# Design review: a minibinder against Arabidopsis PLR1

The surface that the binder covered on chloroplastic pyridoxal reductase (PLR1) from Arabidopsis thaliana consisted mostly of loops rich in aromatic and aliphatic side chains, along with a helical patch and a few strand residues. The 93-residue minibinder met it mainly with two helices and its fourth strand. All structures and binding effects described here came from computation, and none was observed in an experiment.

Target sequence: CSNNTSNITTFKPLKLPLFWPWQKVKMGPLSVSPMGFGTWAWGNQLLWGYQTSMDDQLQQAFELALENGINLFDTADSYGTGRLNGQSERLLGKFIKESQGLKGKQNEVVVATKFAAYPWRLTSGQFVNACRASLDRLQIDQLGIGQLHWSTASYAPLQELVLWDGLVQMYEKGLVRAVGVSNYGPQQLVKIHDYLKTRGVPLCSAQVQFSLLSMGKEQLEIKSICDELGIRLISYSPLGLGMLTGKYSSSKLPTGPRSLLFRQILPGLEPLLLALSEIAKKRGKTMPQVAINWCICKGTVPIPGIKSVRHVEDNLGALGWKLTNDEQLQLEYAAKESPKSMIQNIFQTR

Starting binder: MKIRVEIRVESDDPEVLRYIALLIKWLVEEISKKYGVKVEVEIEERDGELRIRVEIEGDNPEALEKALEELLFRIMYLALELGAEVYIRIERE

Structure prediction before any mutation:
């Protein structure tokens, strides 16, 4: 009988861009949650207030992220200050190893780390050894993503070619599932993409400061290049070091050196902060949730920091819904009207 | 008009401290050119610590404030990227 009921035609469901954690996005050969978490606060005592007494809460926050479907965690071999050098990677490795939810499934977590482009890393073998040292601190056999932390093109272009060869070797030796870069500007991003392509190594990710405070022409050009070349943009500082949270004002500053920056910049952000507050109130969300959701709406994967269970709970609320196009435009116009914005990382190239 | 910025950077690795010192020297020269301000820098290294005094001087208050903003942003991200502790003090005249 060929009398198909009207139900036989496969009806393609509308894809709702709601950004649930199980709606993974492609990052080269990897499938990652639409938001990840950054670990730059783990081991940074003065800028972020890290104390070792926080480790149990950080572990609980990590487990909460996992239980809610987050699988991307970003760290770096330079994270951790003073005696805590490398502490960010060691804590992440400890939490992965001790996680009961990951027993037998540790490889389902996508660990992204970054290798500092220190001037004493002058051979590809030294760069590969940096990757091996990261794997040792993390207590894992393979990274999800190995990233060159910044370009040396501005001051040591010959070193950079050596570091690019190091990335190729990491990939070929199976130390990383994919490679990426951080702090690459538009010109340098195209160059490394082409270099890796001729060696059969796909560039899966580019990580830059990208937020409602950092969406100028250069950052938008980077995003456009990523879209064209099939590179996933990872947004760091999606909350502007905390300026977009609504938590601070001229009379309520963060502790540590951020207070100087906030005093200088925060008063000039009023149009944007008001727009964030208005949309957050209208949607029954928090200002951080709106700011992070915006980054996802732009097709990036934001990596807000893990600082506490409460912060992770709040950041998870950025998922499962989407700003309307009008709301996105409202935020973008308010950002352009604000007389202040974030200045780029010292390492970001052209 | 003058703005004085005192920066202390701490790291257990003296090569990291030396690298930071070079980056800050480069940064202040770029800021001086970009904003048309006079920038002087003194750097002292001792026992896991770098002490940096930056003095920014010029006739245009807007240029001085923009120079300060860029210095603060870039130092903040430098500290984040290199895992360094930074202490910053600003004095205005």
């Amino acid at each position: 009988c060929s009398n198909n009921t009207s139900n036989i035609t496969t009806f393609k469901p509308l894809k709702l861009p709601l950004f649930w954690p199980w709606q993974k996005v492609k990052m080269g050969p990897l499938s990652v949650s639409p938001m990840g978490f950054g670990t730059w606060a783990w081991g940074n005592q003065l800028l972020w207030g890290y104390q070792t007494s926080m480790d149990d809460q950080l572990q609980q926050a990590f487990e909460l992220a996992l239980e809610n479907g987050i699988n991307l965690f970003d760290t770096a071999d330079s994270y951790g200050t003073g005696r805590l050098n490398g502490q960010s990677e060691r804590l992440l490795g400890k939490f992965i190893k001790e996680s009961q939810g990951l027993k037998g499934k540790q490889n389902e977590v996508v660990v992204a780390t970054k290798f500092a482009a220190y001037p004493w890393r002058l051979t590809s073998g030294q760069f590969v050894n940096a990757c091996r040292a990261s794997l040792d601190r993390l207590q894992i056999d393979q990274l999800g993503i190995g990233q060159l932390h910044w370009s040396t093109a501005s001051y040591a272009p010959l070193q950079e070619l050596v570091l690019w060869d190091g990335l190729v070797q990491m990939y070929e030796k199976g130390l990383v599932r994919a490679v990426g870069v951080s702090n690459y500007g538009p010109q340098q991003l195209v160059k490394i993409h082409d270099y890796l392509k001729t060696r059969g190594v796909p560039l899966c990710s580019a990580q830059v400061q990208f937020s409602l405070l950092s969406m100028g022409k250069e950052q938008l050009e980077i995003k456009s290049i990523c879209d064209e070349l099939g590179i996933r943009l990872i947004s760091y500082s999606p909350l502007g070091l905390g300026m977009l949270t609504g938590k601070y004002s001229s009379s309520k500053l963060p502790t540590g050196p951020r207070s100087l920056l906030f005093r200088q910049i925060l008063p000039g952000l009023e149009p944007l902060l008001l727009a964030l507050s208005e949309i957050a109130k209208k949607r029954g969300k928090t200002m951080p949730q709106v700011a992070i959701n915006w980054c996802i709406c732009k097709g990036t994967v934001p990596i807000p920091g893990i600082k506490s269970v409460r912060h992770v709970e709040d950041n998870l609320g950025a998922l499962g819904w989407k700003l309307t196009n009008d709301e996105q435009l409202q935020l973008e116009y308010a950002a352009k009207e604000s007389p202040k914005s974030m200045i780029q990382n010292i390492f970001q190239t052209r | 008009m003058k703005i004085r910025v005192e920066i202390r950077v701490e790291s257990d690795d003296p090569e990291v401290l030396r690298y930071i010192a070079l980056l800050i020297k480069w940064l202040v020269e770029e800021i001086s050119k970009k904003y048309g301000v006079k920038v002087e820098v003194e750097i002292e290294e001792r026992d896991g610590e770098l002490r940096i005094r930056v003095e920014i001087e010029g006739d245009n208050p807007e240029a001085l404030e923009k120079a300060l903003e860029e210095l603060l942003f870039r130092i903040m991200y430098l500290a984040l990227e290199l895992g360094a502790e930074v202490y910053i003090r600003i004095e205005r005249e």

Each candidate was made from, and compared with, the working design, meaning the best design up to that point. Residues of PLR1 are marked as the target's, and all others belong to the binder.

## 1. E70A

The E70A variant was predicted to be a stronger binder than the starting design. On helix 2, E70 had rested against target I343, which alanine only grazed, while Y77 and L80 each gained contact with target W40. Removing a charge from beside a hydrophobic side chain may have let the helix settle more favorably. This candidate became the working design.

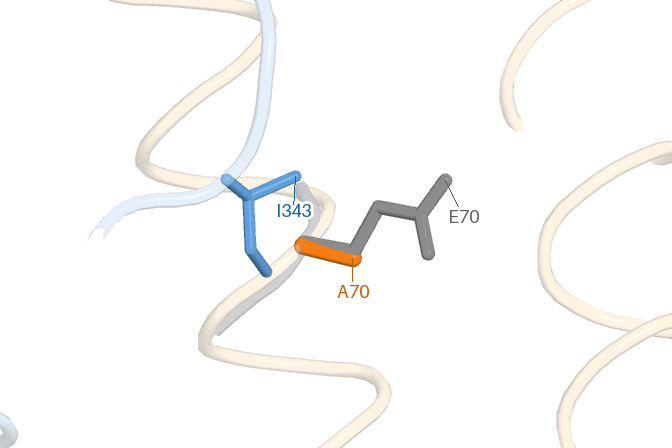
E70A beside target I343, with the old side chain in gray, the new one in orange and the target in blue. Only one of the repeated predictions is pictured each time, with dashes for its possible hydrogen bonds; the text follows the consensus of the predictions, so the two can differ.

## 2. L27M/Y87L

With L27M/Y87L, the binder ranked alongside the working design in predicted binding. Position 27 on helix 1 still touched target I346, and position 87 on strand 4 still touched target L46. W26 picked up target Y155, while L78 lost target I346. The new hydrophobic side chains apparently did much the same job as the old ones, and neither was kept.

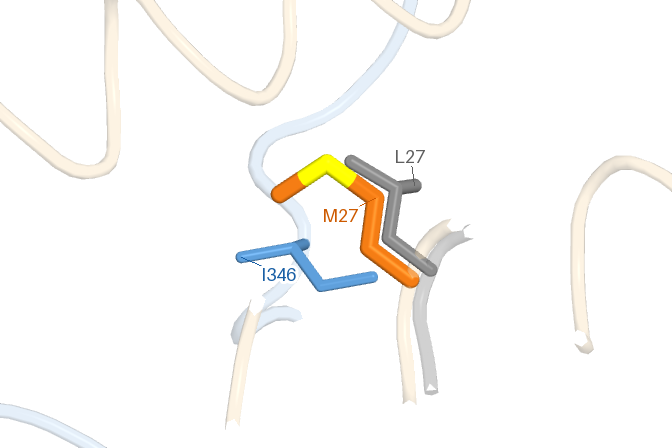
L27M next to target I346.

## 3. K66A/A70E/Y87E

With K66A/A70E/Y87E, modelled binding weakened. Position 66 on helix 2 had no lasting contact with the target as either lysine or alanine. E70 again lay against target I343, and E87 retained the contact with target L46. The return of glutamate at 70 was a plausible cause, given candidate 1, but the mutations were not separated. The working design stayed as it was.

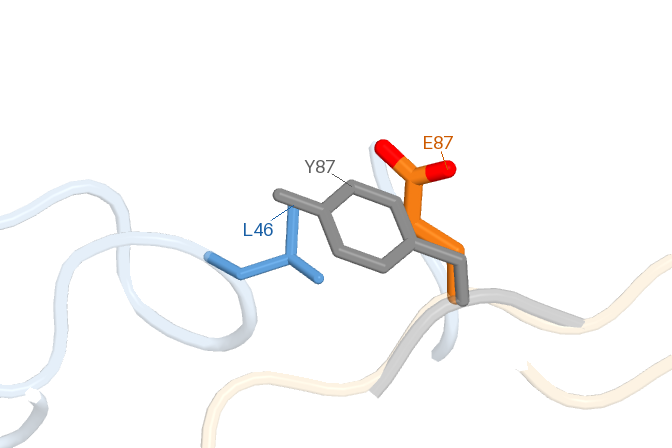
Y87E next to target L46.

## 4. A70E/L80R/Y87E

Adopting A70E/L80R/Y87E would, by prediction, only have matched the working design, so it was not carried forward. On helix 2, L80 had nestled against target W40, L47 and W48, whereas arginine touched target W40 and Y236. E70 and E87 made the same contacts as in candidate 3. R74 gained a hydrogen bond to the backbone of target N345 and M76 reached target R258, but Y77 lost target W40. Arginine may have offset a cost of the glutamates, although it was never tried alone.

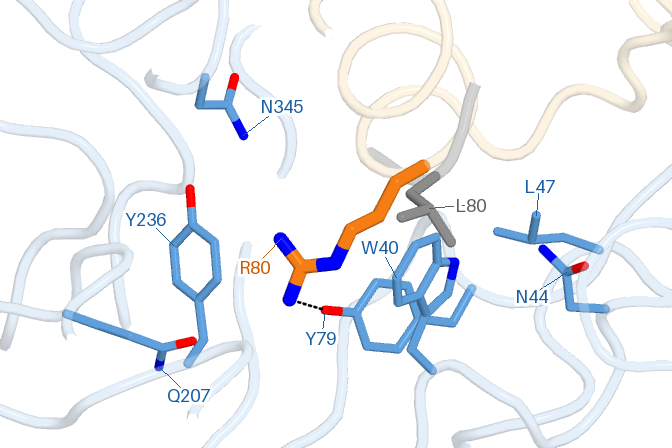
L80R among target residues including W40, L47 and Y236.

## 5. L23I/A70E/Y87E

The L23I/A70E/Y87E variant was computed to be a far weaker binder than the working design and was dropped. Position 23 on helix 1 touched target F347 before and after, E70 met target I343, and E87 only brushed target L46. These contacts did not explain so large a loss. Since other candidates with the same glutamates fared better, suspicion fell on isoleucine, whose branch near the backbone generally suits a helix less well than leucine's shape does.

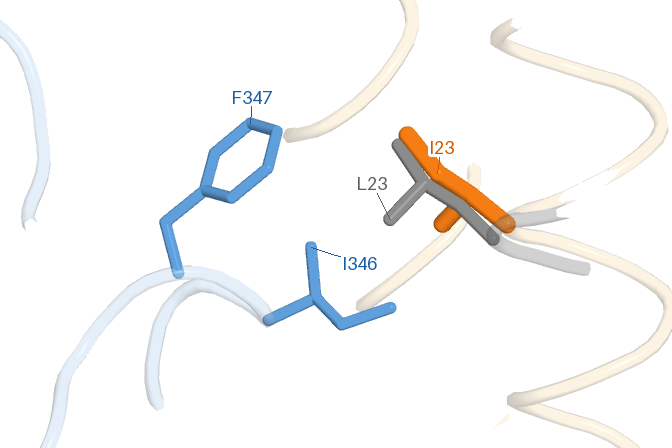
L23I near target I346 and F347.

## 6. K66L/A70E/Y87E

With K66L/A70E/Y87E, the binder ranked below the working design in predicted binding. L66 made only glancing contact with target K340, as did E87 with target L46. E70 returned to target I343, and neighboring E69 lost target Q264. Like alanine in candidate 3, leucine at 66 seemed to offer too little to make up for the accompanying mutations. None was retained.

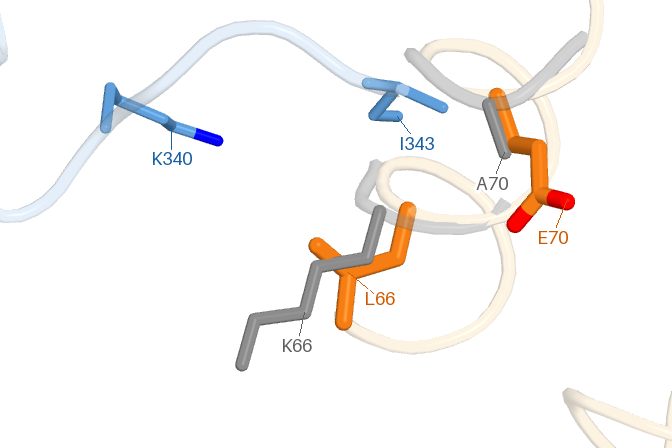
A70E and K66L with target K340 and I343.

## 7. A70M/Y87E

With A70M/Y87E, predicted binding improved. Methionine settled against target I343, which alanine had scarcely reached, and E87 stayed on target L46. Along strand 4, E85 gained packing with target Q45, and V86 with target L47. A long, uncharged side chain at 70 plausibly supplied hydrophobic contact without the cost of shielding a carboxylate from water, but the gain could be assigned only to the pair. Both mutations entered the working design.

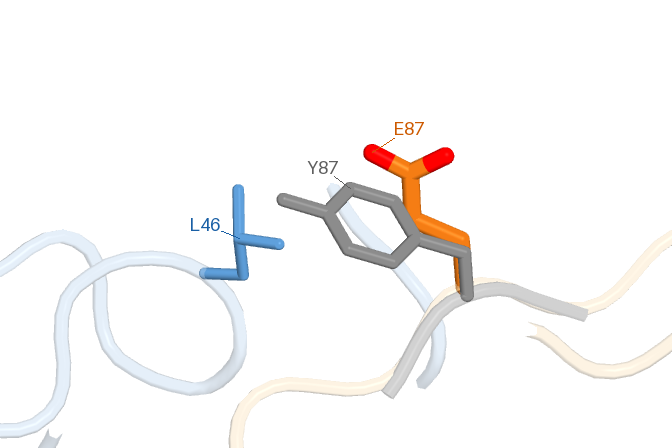
Y87E beside target L46.

## 8. M70E/L82F

Had M70E/L82F gone ahead, the design it replaced would have been by far the better binder, according to the prediction. M70 had lain against target I343, and L82 on helix 2 against target Y118 and W150. The candidate could not be placed reliably on the target, so its contacts were unknown. Phenylalanine may have been too bulky beside those aromatic rings, adding to any cost of E70. The pair was discarded.

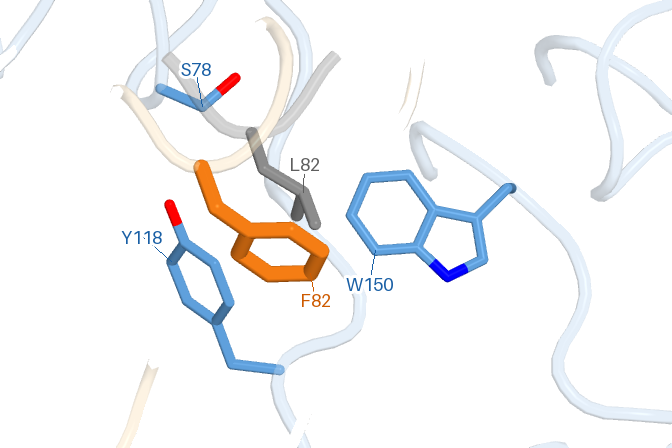
L82F with target S78, Y118 and W150.

## 9. E69Q/M70E

The E69Q/M70E variant was predicted to be a much weaker binder than the working design. On helix 2, E69 had touched target Q264, I265 and K340, forming a salt bridge with the lysine. Glutamine touched target I265 and I343 and had no charge to sustain the bridge. E70 stayed on target I343, but E65 lost its hydrogen bond to target Q264, and L72 lost target L261. Breaking the charge pair probably loosened this stretch of helix, though M70E may have shared the blame. Neither mutation was kept.

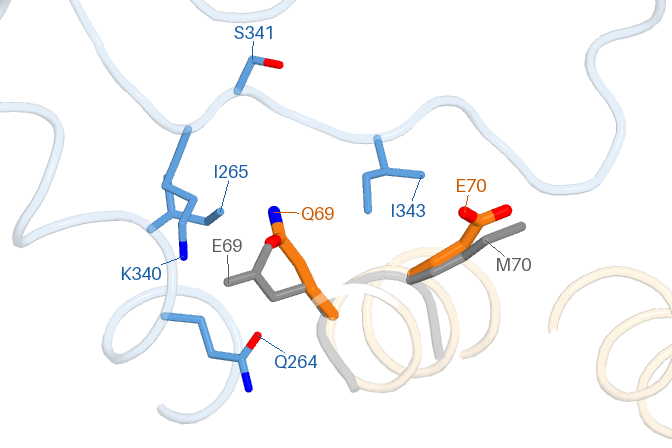
E69Q and M70E near target Q264, I265, K340 and I343.

## 10. E69M/M70E

With E69M/M70E, the binder ranked far below the working design in computed binding and was set aside. Methionine preserved packing with target Q264 and I265 but lost target K340, while E70 remained against target I343. The hydrogen bond from E65 to target Q264 disappeared again, and L80 lost target W48. Neither a polar nor a hydrophobic replacement had served at 69, which suggested that the charge mattered, at least alongside E70.

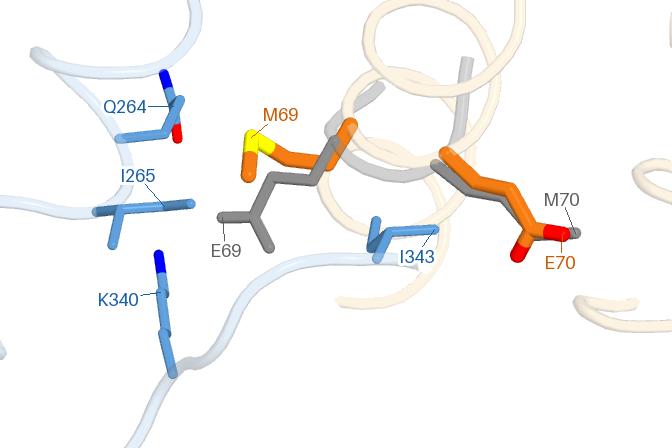
E69M and M70E near target Q264, I265, K340 and I343.

## 11. M70E/Y77F

With M70E/Y77F, expected binding weakened, and the working design stood. Y77 on helix 2 had hydrogen-bonded to target Q209 and S237. Lacking the hydroxyl, phenylalanine lost those bonds and also the packing with target W40, Y236 and L241, although it still touched target Q209, M342 and N345. The hydroxyl may have held the ring in place. However, E70 had also replaced methionine against target I343 and could have accounted for the decline.

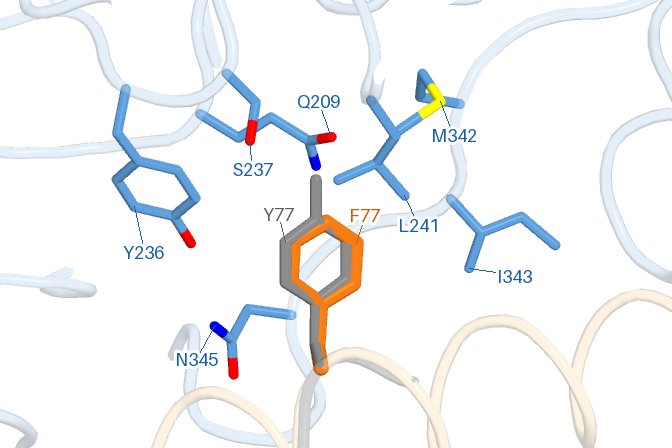
Y77F among target residues including Q209, Y236, S237 and M342.

## 12. M70E/Y77W

Going ahead with M70E/Y77W would have given a poorer predicted binder than the working design, so the pair was left out. Tryptophan touched target Q209, Y236 and N345 and hydrogen-bonded to the backbone of target I343, but gave up tyrosine's bonds to target Q209 and S237. E65 lost its bond to target Q264 and L72 lost target L261, hinting that the larger ring shifted the helix. E70, still against target I343, again prevented a clean attribution.

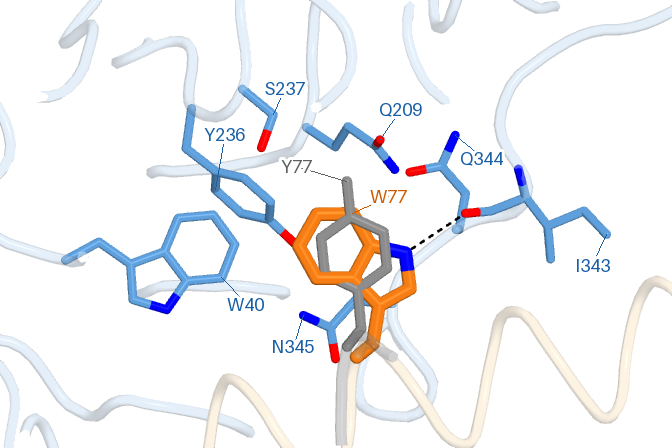
Y77W among target residues including Q209, Y236, I343 and N345.

## 13. E15R/L27M/E85D

The E15R/L27M/E85D variant was modelled as a slightly stronger binder than the working design. On helix 1, R15 lay against target W120 as glutamate had, M27 made fuller contact with target I346 than leucine had, and W26 gained target S154. On strand 4, the shorter D85 let go of target Q45 but kept hydrogen bonds to target T81 and the backbone of target L46.

Arginine can pair favorably with a tryptophan ring, and methionine's reach may have helped, although L27M had brought no net gain in candidate 2. No single mutation could be credited, and all three joined the working design.

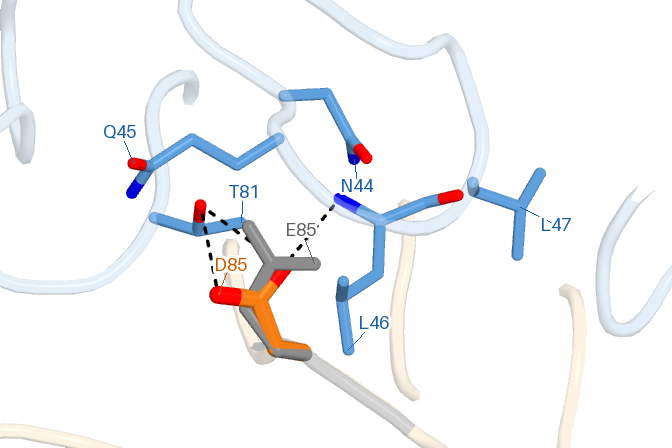
E85D near target residues including Q45, L46 and T81.

## 14. E49K

With E49K, the binder ranked level with the working design in predicted binding. Position 49 on strand 3 made no persistent target contact with either side chain, which probably explained why reversing its charge mattered so little. M76 gained target R258 without evident benefit, and the mutation was not adopted.

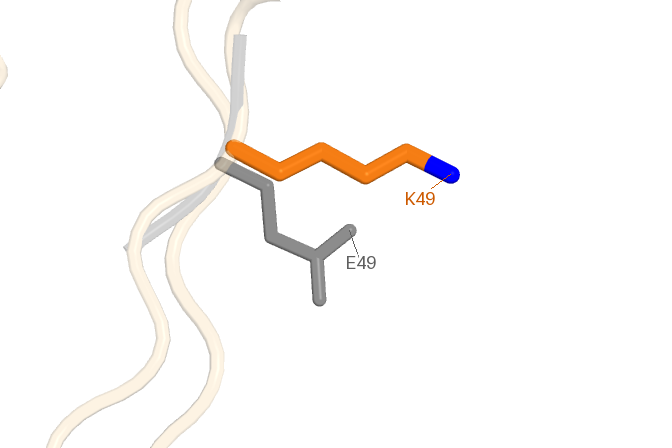
E49K, with no target residue near enough to be drawn.

## 15. Y19F

With Y19F, computed binding held steady. On helix 1, Y19 had touched target Y118, P119, W150 and Y155 and hydrogen-bonded to target W150 and Y155. Phenylalanine lost those bonds and target Y118 but gained target F347. Elsewhere, F73 traded target I265 for Q344, V86 gained target P257, and Y77 lost target M342. The hydroxyl appeared dispensable, perhaps because its bonds only repaid the cost of leaving water. The working design kept tyrosine.

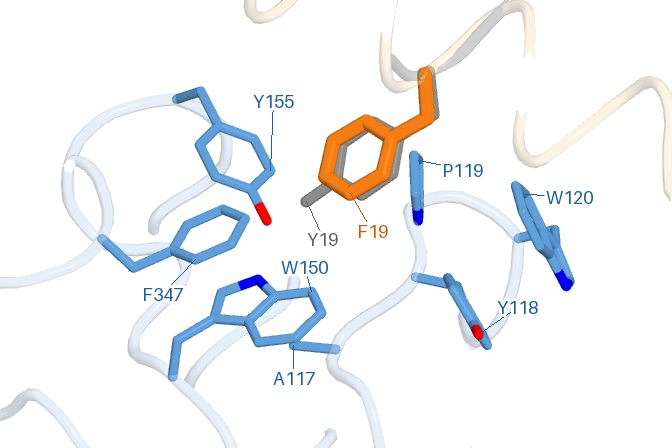
Y19F among target residues including Y118, P119, W150, Y155 and F347.

## The final design

Candidate 13 was the best overall. It differed from the start by E15R/L27M/E70M/E85D/Y87E, ranked far above it in predicted binding, and had a confidently modelled interface.

Final binder: MKIRVEIRVESDDPRVLRYIALLIKWMVEEISKKYGVKVEVEIEERDGELRIRVEIEGDNPEALEKALEMLLFRIMYLALELGADVEIRIERE

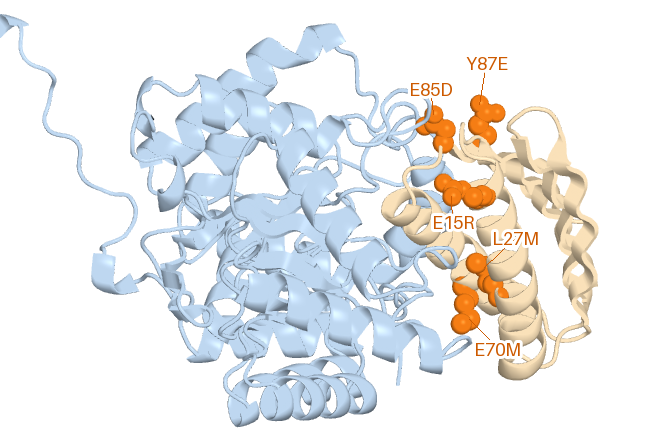
The final complex, with the target in pale blue, the binder in pale orange and the side chains that differ from the start as orange spheres.

## What the predictions favored on PLR1

Helix 2 carried most of the interface. The predictions favored an uncharged residue at 70 beside target I343: alanine beat glutamate in isolation, and methionine did better still when paired with Y87E. They also favored keeping glutamate at 69 for target K340, tyrosine at 77 for target Q209 and S237, and leucine at 82 against target Y118 and W150, although every replacement at these positions came with M70E. The hydrophobic packing of F73 and the hydrogen bonds from E81 to target H149, N183 and N345 looked central but went untested.

On helix 1, the predictions supported leucine at 23 against target F347, and accepted tyrosine or phenylalanine at 19 and leucine or methionine at 27. Positions 15, 85 and 87 appeared more permissive, and charge reversal at 49, away from the interface, made no difference.

The clearest thing to avoid was glutamate at 70. The largest predicted losses came when it was combined with a neutral residue at 69, isoleucine at 23 or phenylalanine at 82.